Biochemist: The target is shikimate kinase from Spirochaetota: MNCIILIGYRGVGKSTIAKAVAAKLECKQISLDTLLSEKIGNLQAFIKENGWEKFREEESELIEHLAYSNTVIDCGGGVVESEKNMNYLSALGTIFYLRASSQVIKERLITTNPRLSLSGTTVFNEIDEVLARRDPLYRKYADYVIDTTILSPDDSCEKIMSLYL

The starting design is a 67-residue minibinder: QSNMTYEELEATTERAEARRDAHTAVWDEAHASGAPEEEQDRASAEHRRAHAVVRYYHRLLYEMRQQ

Predicted complex (target, then binder):
Amino acid sequence: MNCIILIGYRGVGKSTIAKAVAAKLECKQISLDTLLSEKIGNLQAFIKENGWEKFREEESELIEHLAYSNTVIDCGGGVVESEKNMNYLSALGTIFYLRASSQVIKERLITTNPRLSLSGTTVFNEIDEVLARRDPLYRKYADYVIDTTILSPDDSCEKIMSLYL
Amino acid sequence: QSNMTYEELEATTERAEARRDAHTAVWDEAHASGAPEEEQDRASAEHRRAHAVVRYYHRLLYEMRQQ
Repeated sequence: MNCIILIGYRGVGKSTIAKAVAAKLECKQISLDTLLSEKIGNLQAFIKENGWEKFREEESELIEHLAYSNTVIDCGGGVVESEKNMNYLSALGTIFYLRASSQVIKERLITTNPRLSLSGTTVFNEIDEVLARRDPLYRKYADYVIDTTILSPDDSCEKIMSLYL
Repeated sequence: QSNMTYEELEATTERAEARRDAHTAVWDEAHASGAPEEEQDRASAEHRRAHAVVRYYHRLLYEMRQQ
């Protein structure tokens, strides 16, 4: 199976880039979070009601049974927390880590929700902590790193295409 | 011809993972210390080569589980 798998934190542009790559390859694009929500309903409500442990179990069950080929797969930002899930994904295809600096991520999130423009909020400190912890995990499981801090979505797509082909 | 048992393949995979993890640690240190871009790129390339082996073995394990 020869998939393109995109990982990275929220706000790096994974969905936009996934759609662009799939369009250029004339292949399917799926979102693991969308597939999971079709199975278990609203993900945030599920997590609130059942907890993260149960959510990760449902995520693992979905990932273990994926049988896609020639597909661009967009993954939730926390998928790297499970080595088992990343081992299953690595069996499906080539993994690209779409990264951005914490500053760029914060700026993008502010654009989406201007109320976050208040600097020094607890949310922004949490982003720094999560990225510091996850960056080594993203790099560990990635075949390639695409720096979206520097590259536009179109340039990121072209870079993925050149590395994939 | 593939003569490995599933257990032998698991053990081989674990050794490949250990080798990949050693290269990842070098890359992590280069990144954390702000090493020159060329040094980070070399470390990344070594990691990528080791990870490709890990990925290959996980693909084989996946295929054996489907039998």

How does it sit?

Structural biologist: Its first helix lies against the target's Arg139 and Lys140. Its second runs from the target's Tyr141 to Tyr144 stretch across to Asn87, Ser90 and Ala91. All structures and outcomes here are computed, not measured in an assay.

Biochemist: In the first round, does T24F improve the fit?

Structural biologist: No, predicted binding is about unchanged. Thr24, on the binder's first helix, rests against the target's Lys140, and phenylalanine also reaches Pro136 and Arg139. Other contacts come and go, with binder Asp28 losing its salt bridge to target Arg139, so gains and losses may cancel. The start remains the working design.

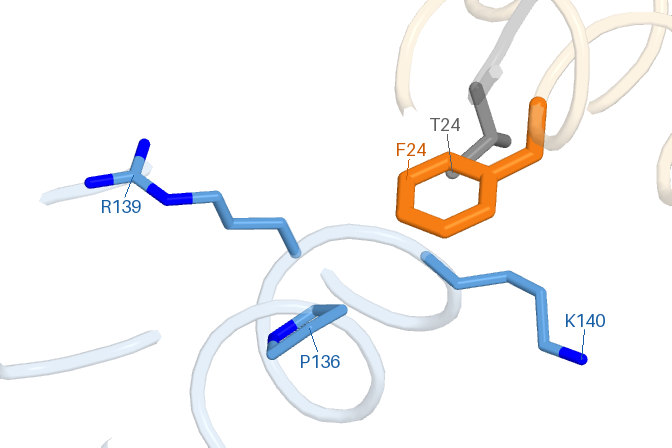
T24F beside target Pro136, Arg139 and Lys140, with the old side chain gray, the new one orange and target residues blue. Throughout, dashed lines are the polar contacts of just the one model drawn; some don't hold up in repeat predictions, and the text doesn't count them.

Biochemist: Is R48M tolerated without loss of affinity?

Structural biologist: No, predicted affinity drops. Arg48, on the binder's second helix, lies against the target's Asp143 and Tyr144. With methionine, the binder cannot be placed reliably, perhaps because it lacks that positive charge near the aspartate.

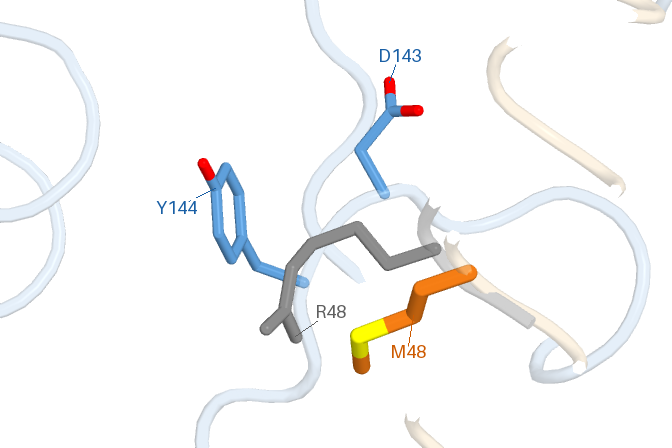
R48M beside target Asp143 and Tyr144.

Biochemist: Does R48L make the binder stickier?

Structural biologist: No, it is predicted to be less sticky, and its placement is again uncertain. Both hydrophobic replacements fall short, suggesting that this site favors arginine's reach or charge. Arg48 stays.

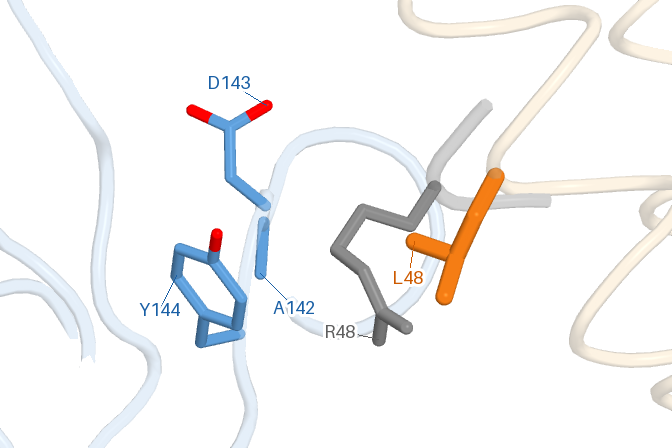
R48L beside target Ala142, Asp143 and Tyr144.

Biochemist: Is R20Y harmful or helpful to the complex?

Structural biologist: Harmful, in the prediction. Arg20, on the binder's first helix, touches the target's Lys140 despite their like charges. Tyrosine removes that repulsion but yields no dependable binding arrangement, so a flexible side chain may suit the spot better than a ring.

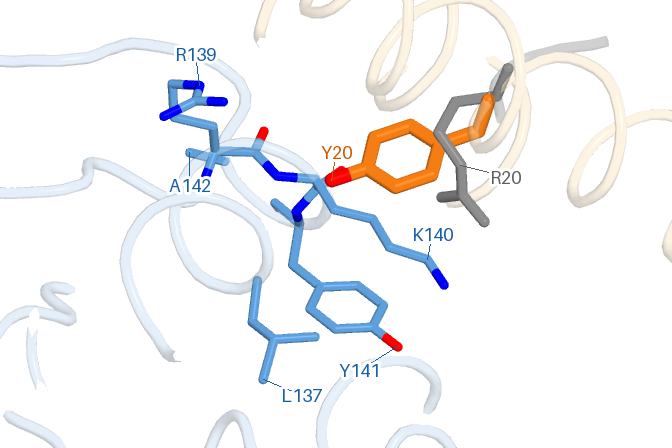
R20Y, overlaid on the earlier design's pose, near target Arg139, Lys140 and Tyr141.

Biochemist: Does H51E improve complementarity?

Structural biologist: No, modelled binding worsens. His51, on the binder's second helix, hydrogen-bonds to the backbone of target Tyr141 and touches both that residue and Asp143. Glutamate leaves the docking uncertain, plausibly because the aspartate repels it.

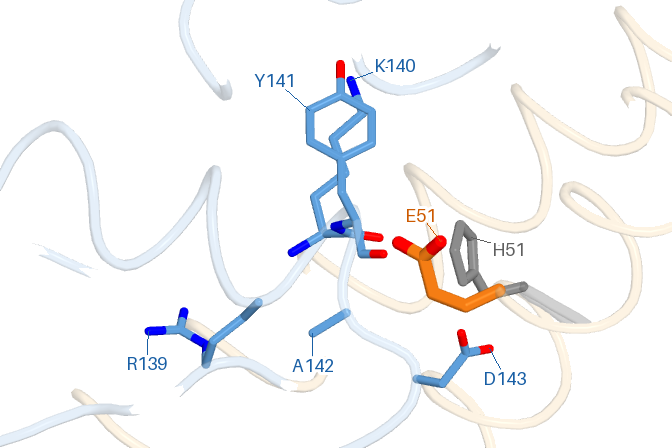
H51E, overlaid on the earlier design's pose, near target Tyr141, Ala142 and Asp143.

Biochemist: Is H31Q tolerated?

Structural biologist: Yes, with predicted affinity about the same. His31, on the binder's first helix, leans on the target's Arg139, while glutamine hydrogen-bonds to it. That looks like an even trade, and the substitution is not kept.

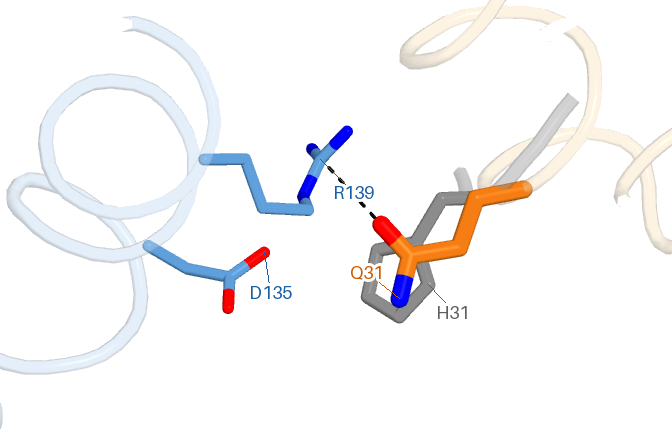
H31Q beside target Asp135 and Arg139.

Biochemist: Does H31K make the binder stickier?

Structural biologist: Yes, it is predicted to be far stickier. Lysine still lies against target Arg139, now with a like charge, so the local contact doesn't explain the gain. Farther away, binder His58 gains a hydrogen bond to target Ser90 and contact with Ala91, which may reflect better seating. H31K joins the working design.

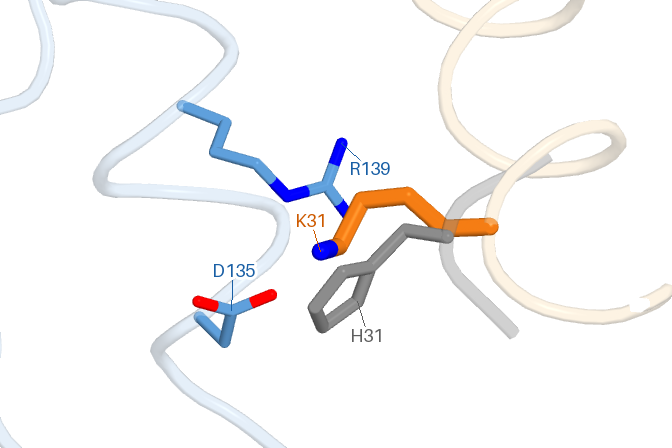
H31K beside target Asp135 and Arg139.

Biochemist: On that background, does E17M help or harm?

Structural biologist: Neither; the computed effect is roughly neutral. Glu17, on the binder's first helix, sits near the target's similarly charged Glu83. Methionine replaces that apparent repulsion with packing, to no clear benefit, so Glu17 stays.

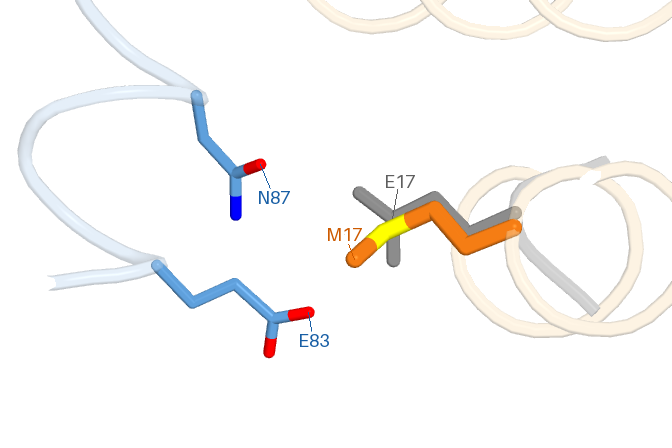
E17M beside target Glu83 and Asn87.

Biochemist: Does R55N improve the match to the target?

Structural biologist: No, predicted binding is far worse. Arg55, on the binder's second helix, touches the target's Ser90 and forms a salt bridge with Asp143. Asparagine is shorter and has no charge for that bridge, which may be why no reliable complex emerges.

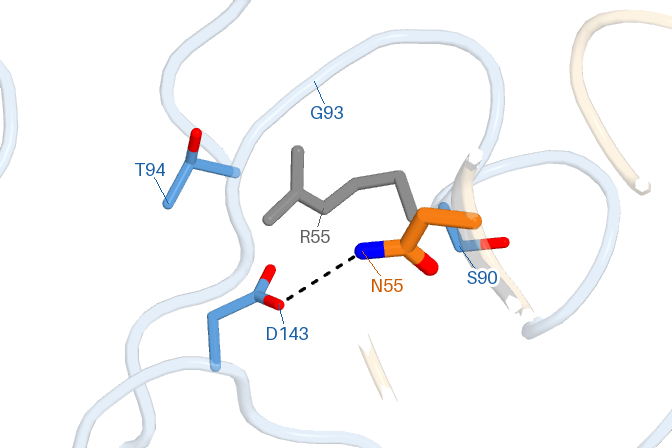
R55N beside target Ser90, Gly93, Thr94 and Asp143.

Biochemist: Can the binder take E17T without losing affinity?

Structural biologist: No, computed affinity falls. Threonine removes the like charge but only grazes target Glu83. Hydrogen bonds also disappear from binder His47 to the target's Ala142 backbone and from binder His58 to target Ser90. Since methionine is tolerated, length may matter more than charge here.

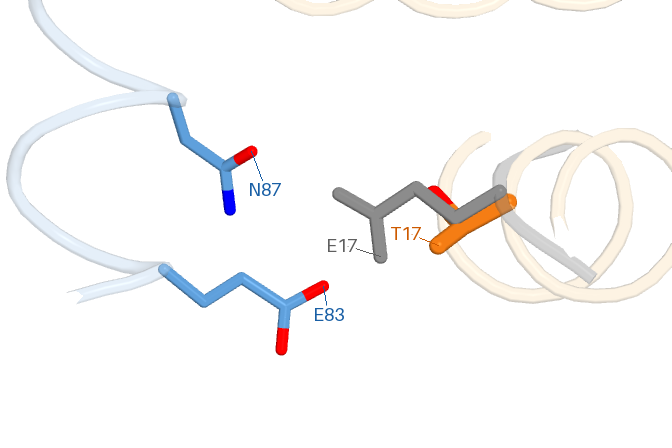
E17T beside target Glu83 and Asn87.

Biochemist: Does H47Y give a stickier binder?

Structural biologist: No, a much less sticky one, by prediction. His47, on the binder's second helix, rests on target Lys140 and hydrogen-bonds to the backbone of Arg139, Lys140 and Ala142. The variant has no convincing placement, possibly because tyrosine is too large for that close approach.

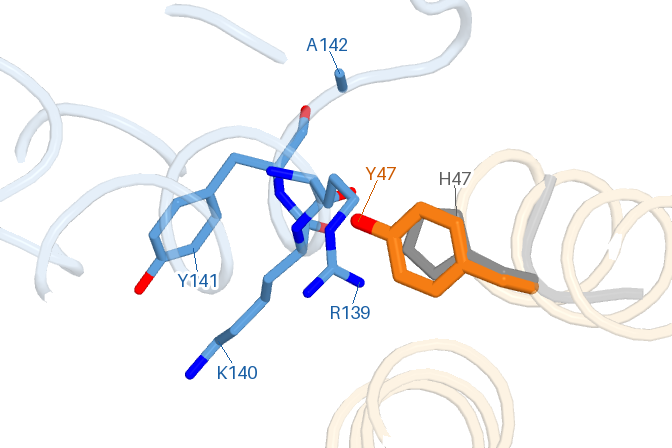
H47Y, overlaid on the earlier design's pose, near target Arg139, Lys140, Tyr141 and Ala142.

Biochemist: Is D28F helpful or harmful?

Structural biologist: It is predicted to be very harmful. Asp28, on the binder's first helix, makes a salt bridge with the target's Arg139. Phenylalanine leaves the binder's position unresolved. The T24F variant loses that bridge at no net cost, so the ring's bulk may matter alongside the missing charge.

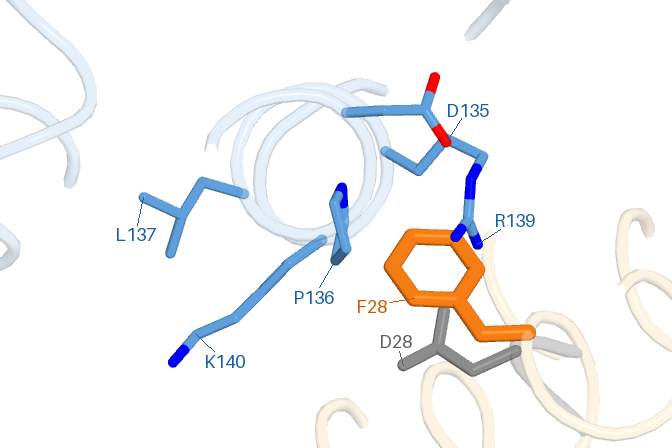
D28F, overlaid on the earlier design's pose, near target Pro136, Arg139 and Lys140.

Biochemist: Does D21S improve complementarity?

Structural biologist: No, modelled binding worsens sharply. Asp21, on the binder's first helix, only brushes target Lys140, as does serine, so direct contact explains little. Binder Arg20 gains contact with target Tyr141, but binder His47, His58 and Arg59 lose contacts with target Ala142, Ala91 and Met1, respectively. The aspartate may help orient the binder indirectly.

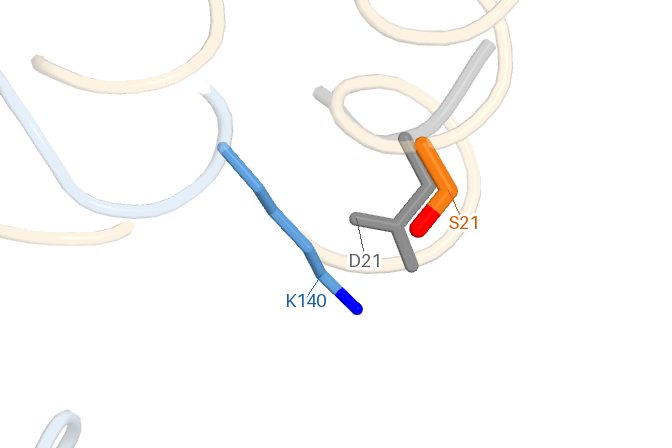
D21S beside target Lys140.

Biochemist: Is H51R tolerated without loss of affinity?

Structural biologist: Yes, and predicted affinity even improves greatly. Arginine keeps histidine's backbone hydrogen bond and packing, and adds a salt bridge to the target's Asp143, a hydrogen bond to Ser90 and contact with Ala142. Binder Arg20 also pairs with target Glu83. These gains seem to outweigh contacts shed by binder His47, Arg48 and Arg55. The working design now carries H31K/H51R.

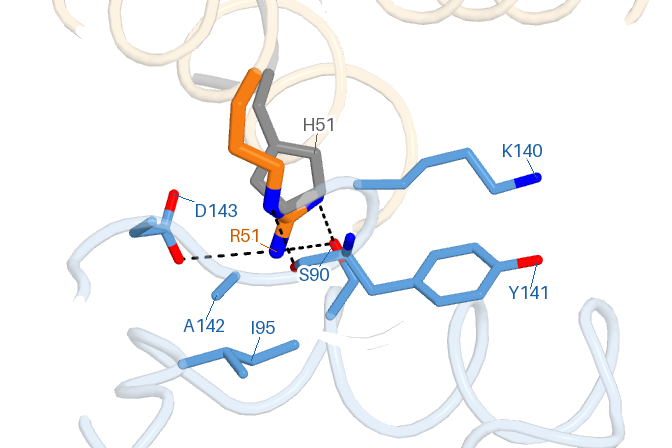
H51R beside target Ser90, Tyr141, Ala142 and Asp143.

Biochemist: Does R51D make that design stickier?

Structural biologist: No, it is expected to be far less sticky, with no trustworthy docking. Aspartate gives up arginine's reach and brings negative charge toward target Asp143. Together with H51E, this suggests that acids suit the position poorly.

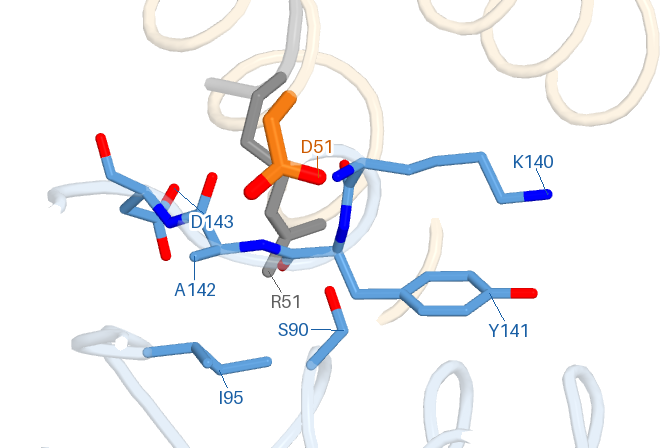
R51D, overlaid on the earlier design's pose, near target Ser90, Tyr141 and Asp143.

Biochemist: Does R55T harm or help the complex?

Structural biologist: It harms the predicted complex severely. Binder Arg55 still lies against target Asp143 in a salt bridge, and with threonine the arrangement becomes uncertain. Binder Arg51 apparently cannot cover for it, although it pairs with the same aspartate.

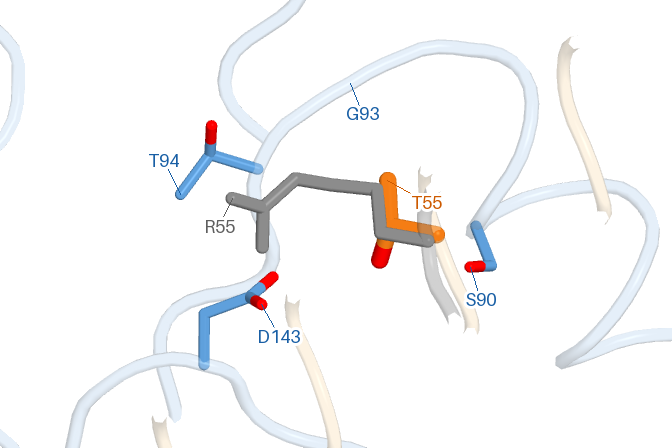
R55T beside target Ser90, Gly93, Thr94 and Asp143.

Biochemist: Does H58A improve the fit?

Structural biologist: No, computed binding is much worse. His58, on the binder's second helix, nestles against the target's Asn87, Ser90 and Ala91, hydrogen-bonding to the serine. Alanine's methyl group cannot make that bond and fills less space, which probably explains why the variant finds no clear seat.

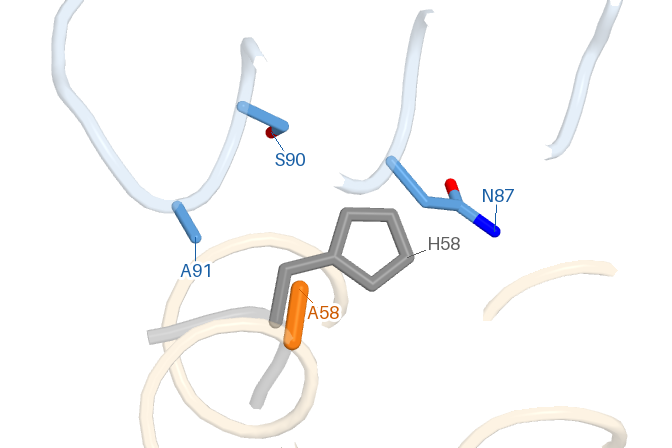
H58A beside target Asn87, Ser90 and Ala91.

Biochemist: With Arg51 in the binder, is H47Y tolerated?

Structural biologist: No, predicted affinity again falls steeply. Binder His47 still hydrogen-bonds to the target's backbone at Arg139 and Lys140, and tyrosine again leaves the docking in doubt. The preference for the smaller ring seems to hold on both backgrounds.

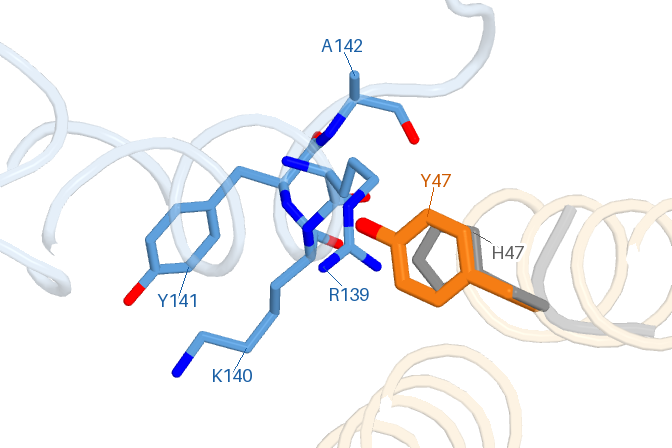
H47Y, overlaid on the earlier design's pose, near target Arg139, Lys140, Tyr141 and Ala142.

Biochemist: Which design ranks highest overall?

Structural biologist: H31K/H51R, which ranks far above the start and has a confidently predicted interface: QSNMTYEELEATTERAEARRDAHTAVWDEAKASGAPEEEQDRASAEHRRARAVVRYYHRLLYEMRQQ

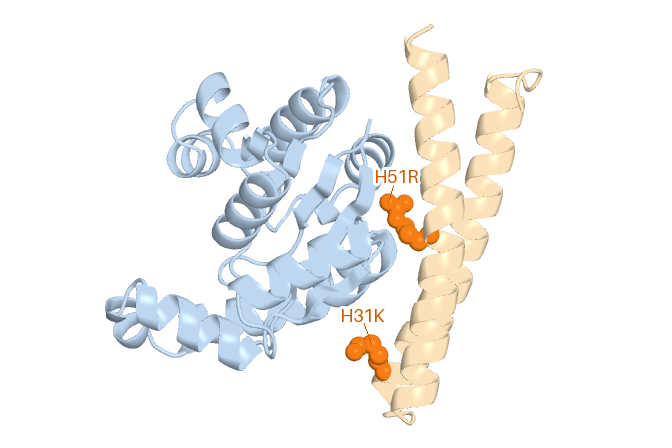
The final complex, with the target pale blue, the binder pale orange and the H31K/H51R side chains as orange spheres.

Biochemist: What does this target want from a binder?

Structural biologist: The predictions favor long, positive side chains around the target's Asp143: binder Arg51 and Arg55 form salt bridges with it, while Arg48 lies against neighboring target Tyr144. They also favor histidine at binder position 47, for the target's backbone at Arg139 and Lys140, and at 58, for the surface around target Ser90.

On the binder's first helix, they favor Asp28 opposite target Arg139, Arg20 between target Glu83 and Lys140, and a long side chain at 17. Binder Lys31 and Asp21 are preferred too, though their own contacts don't show why.

They disfavor acids at binder position 51, hydrophobic replacements at 48, shorter side chains at 17, 55 and 58, serine at 21, and large aromatic rings at 20, 28 and 47.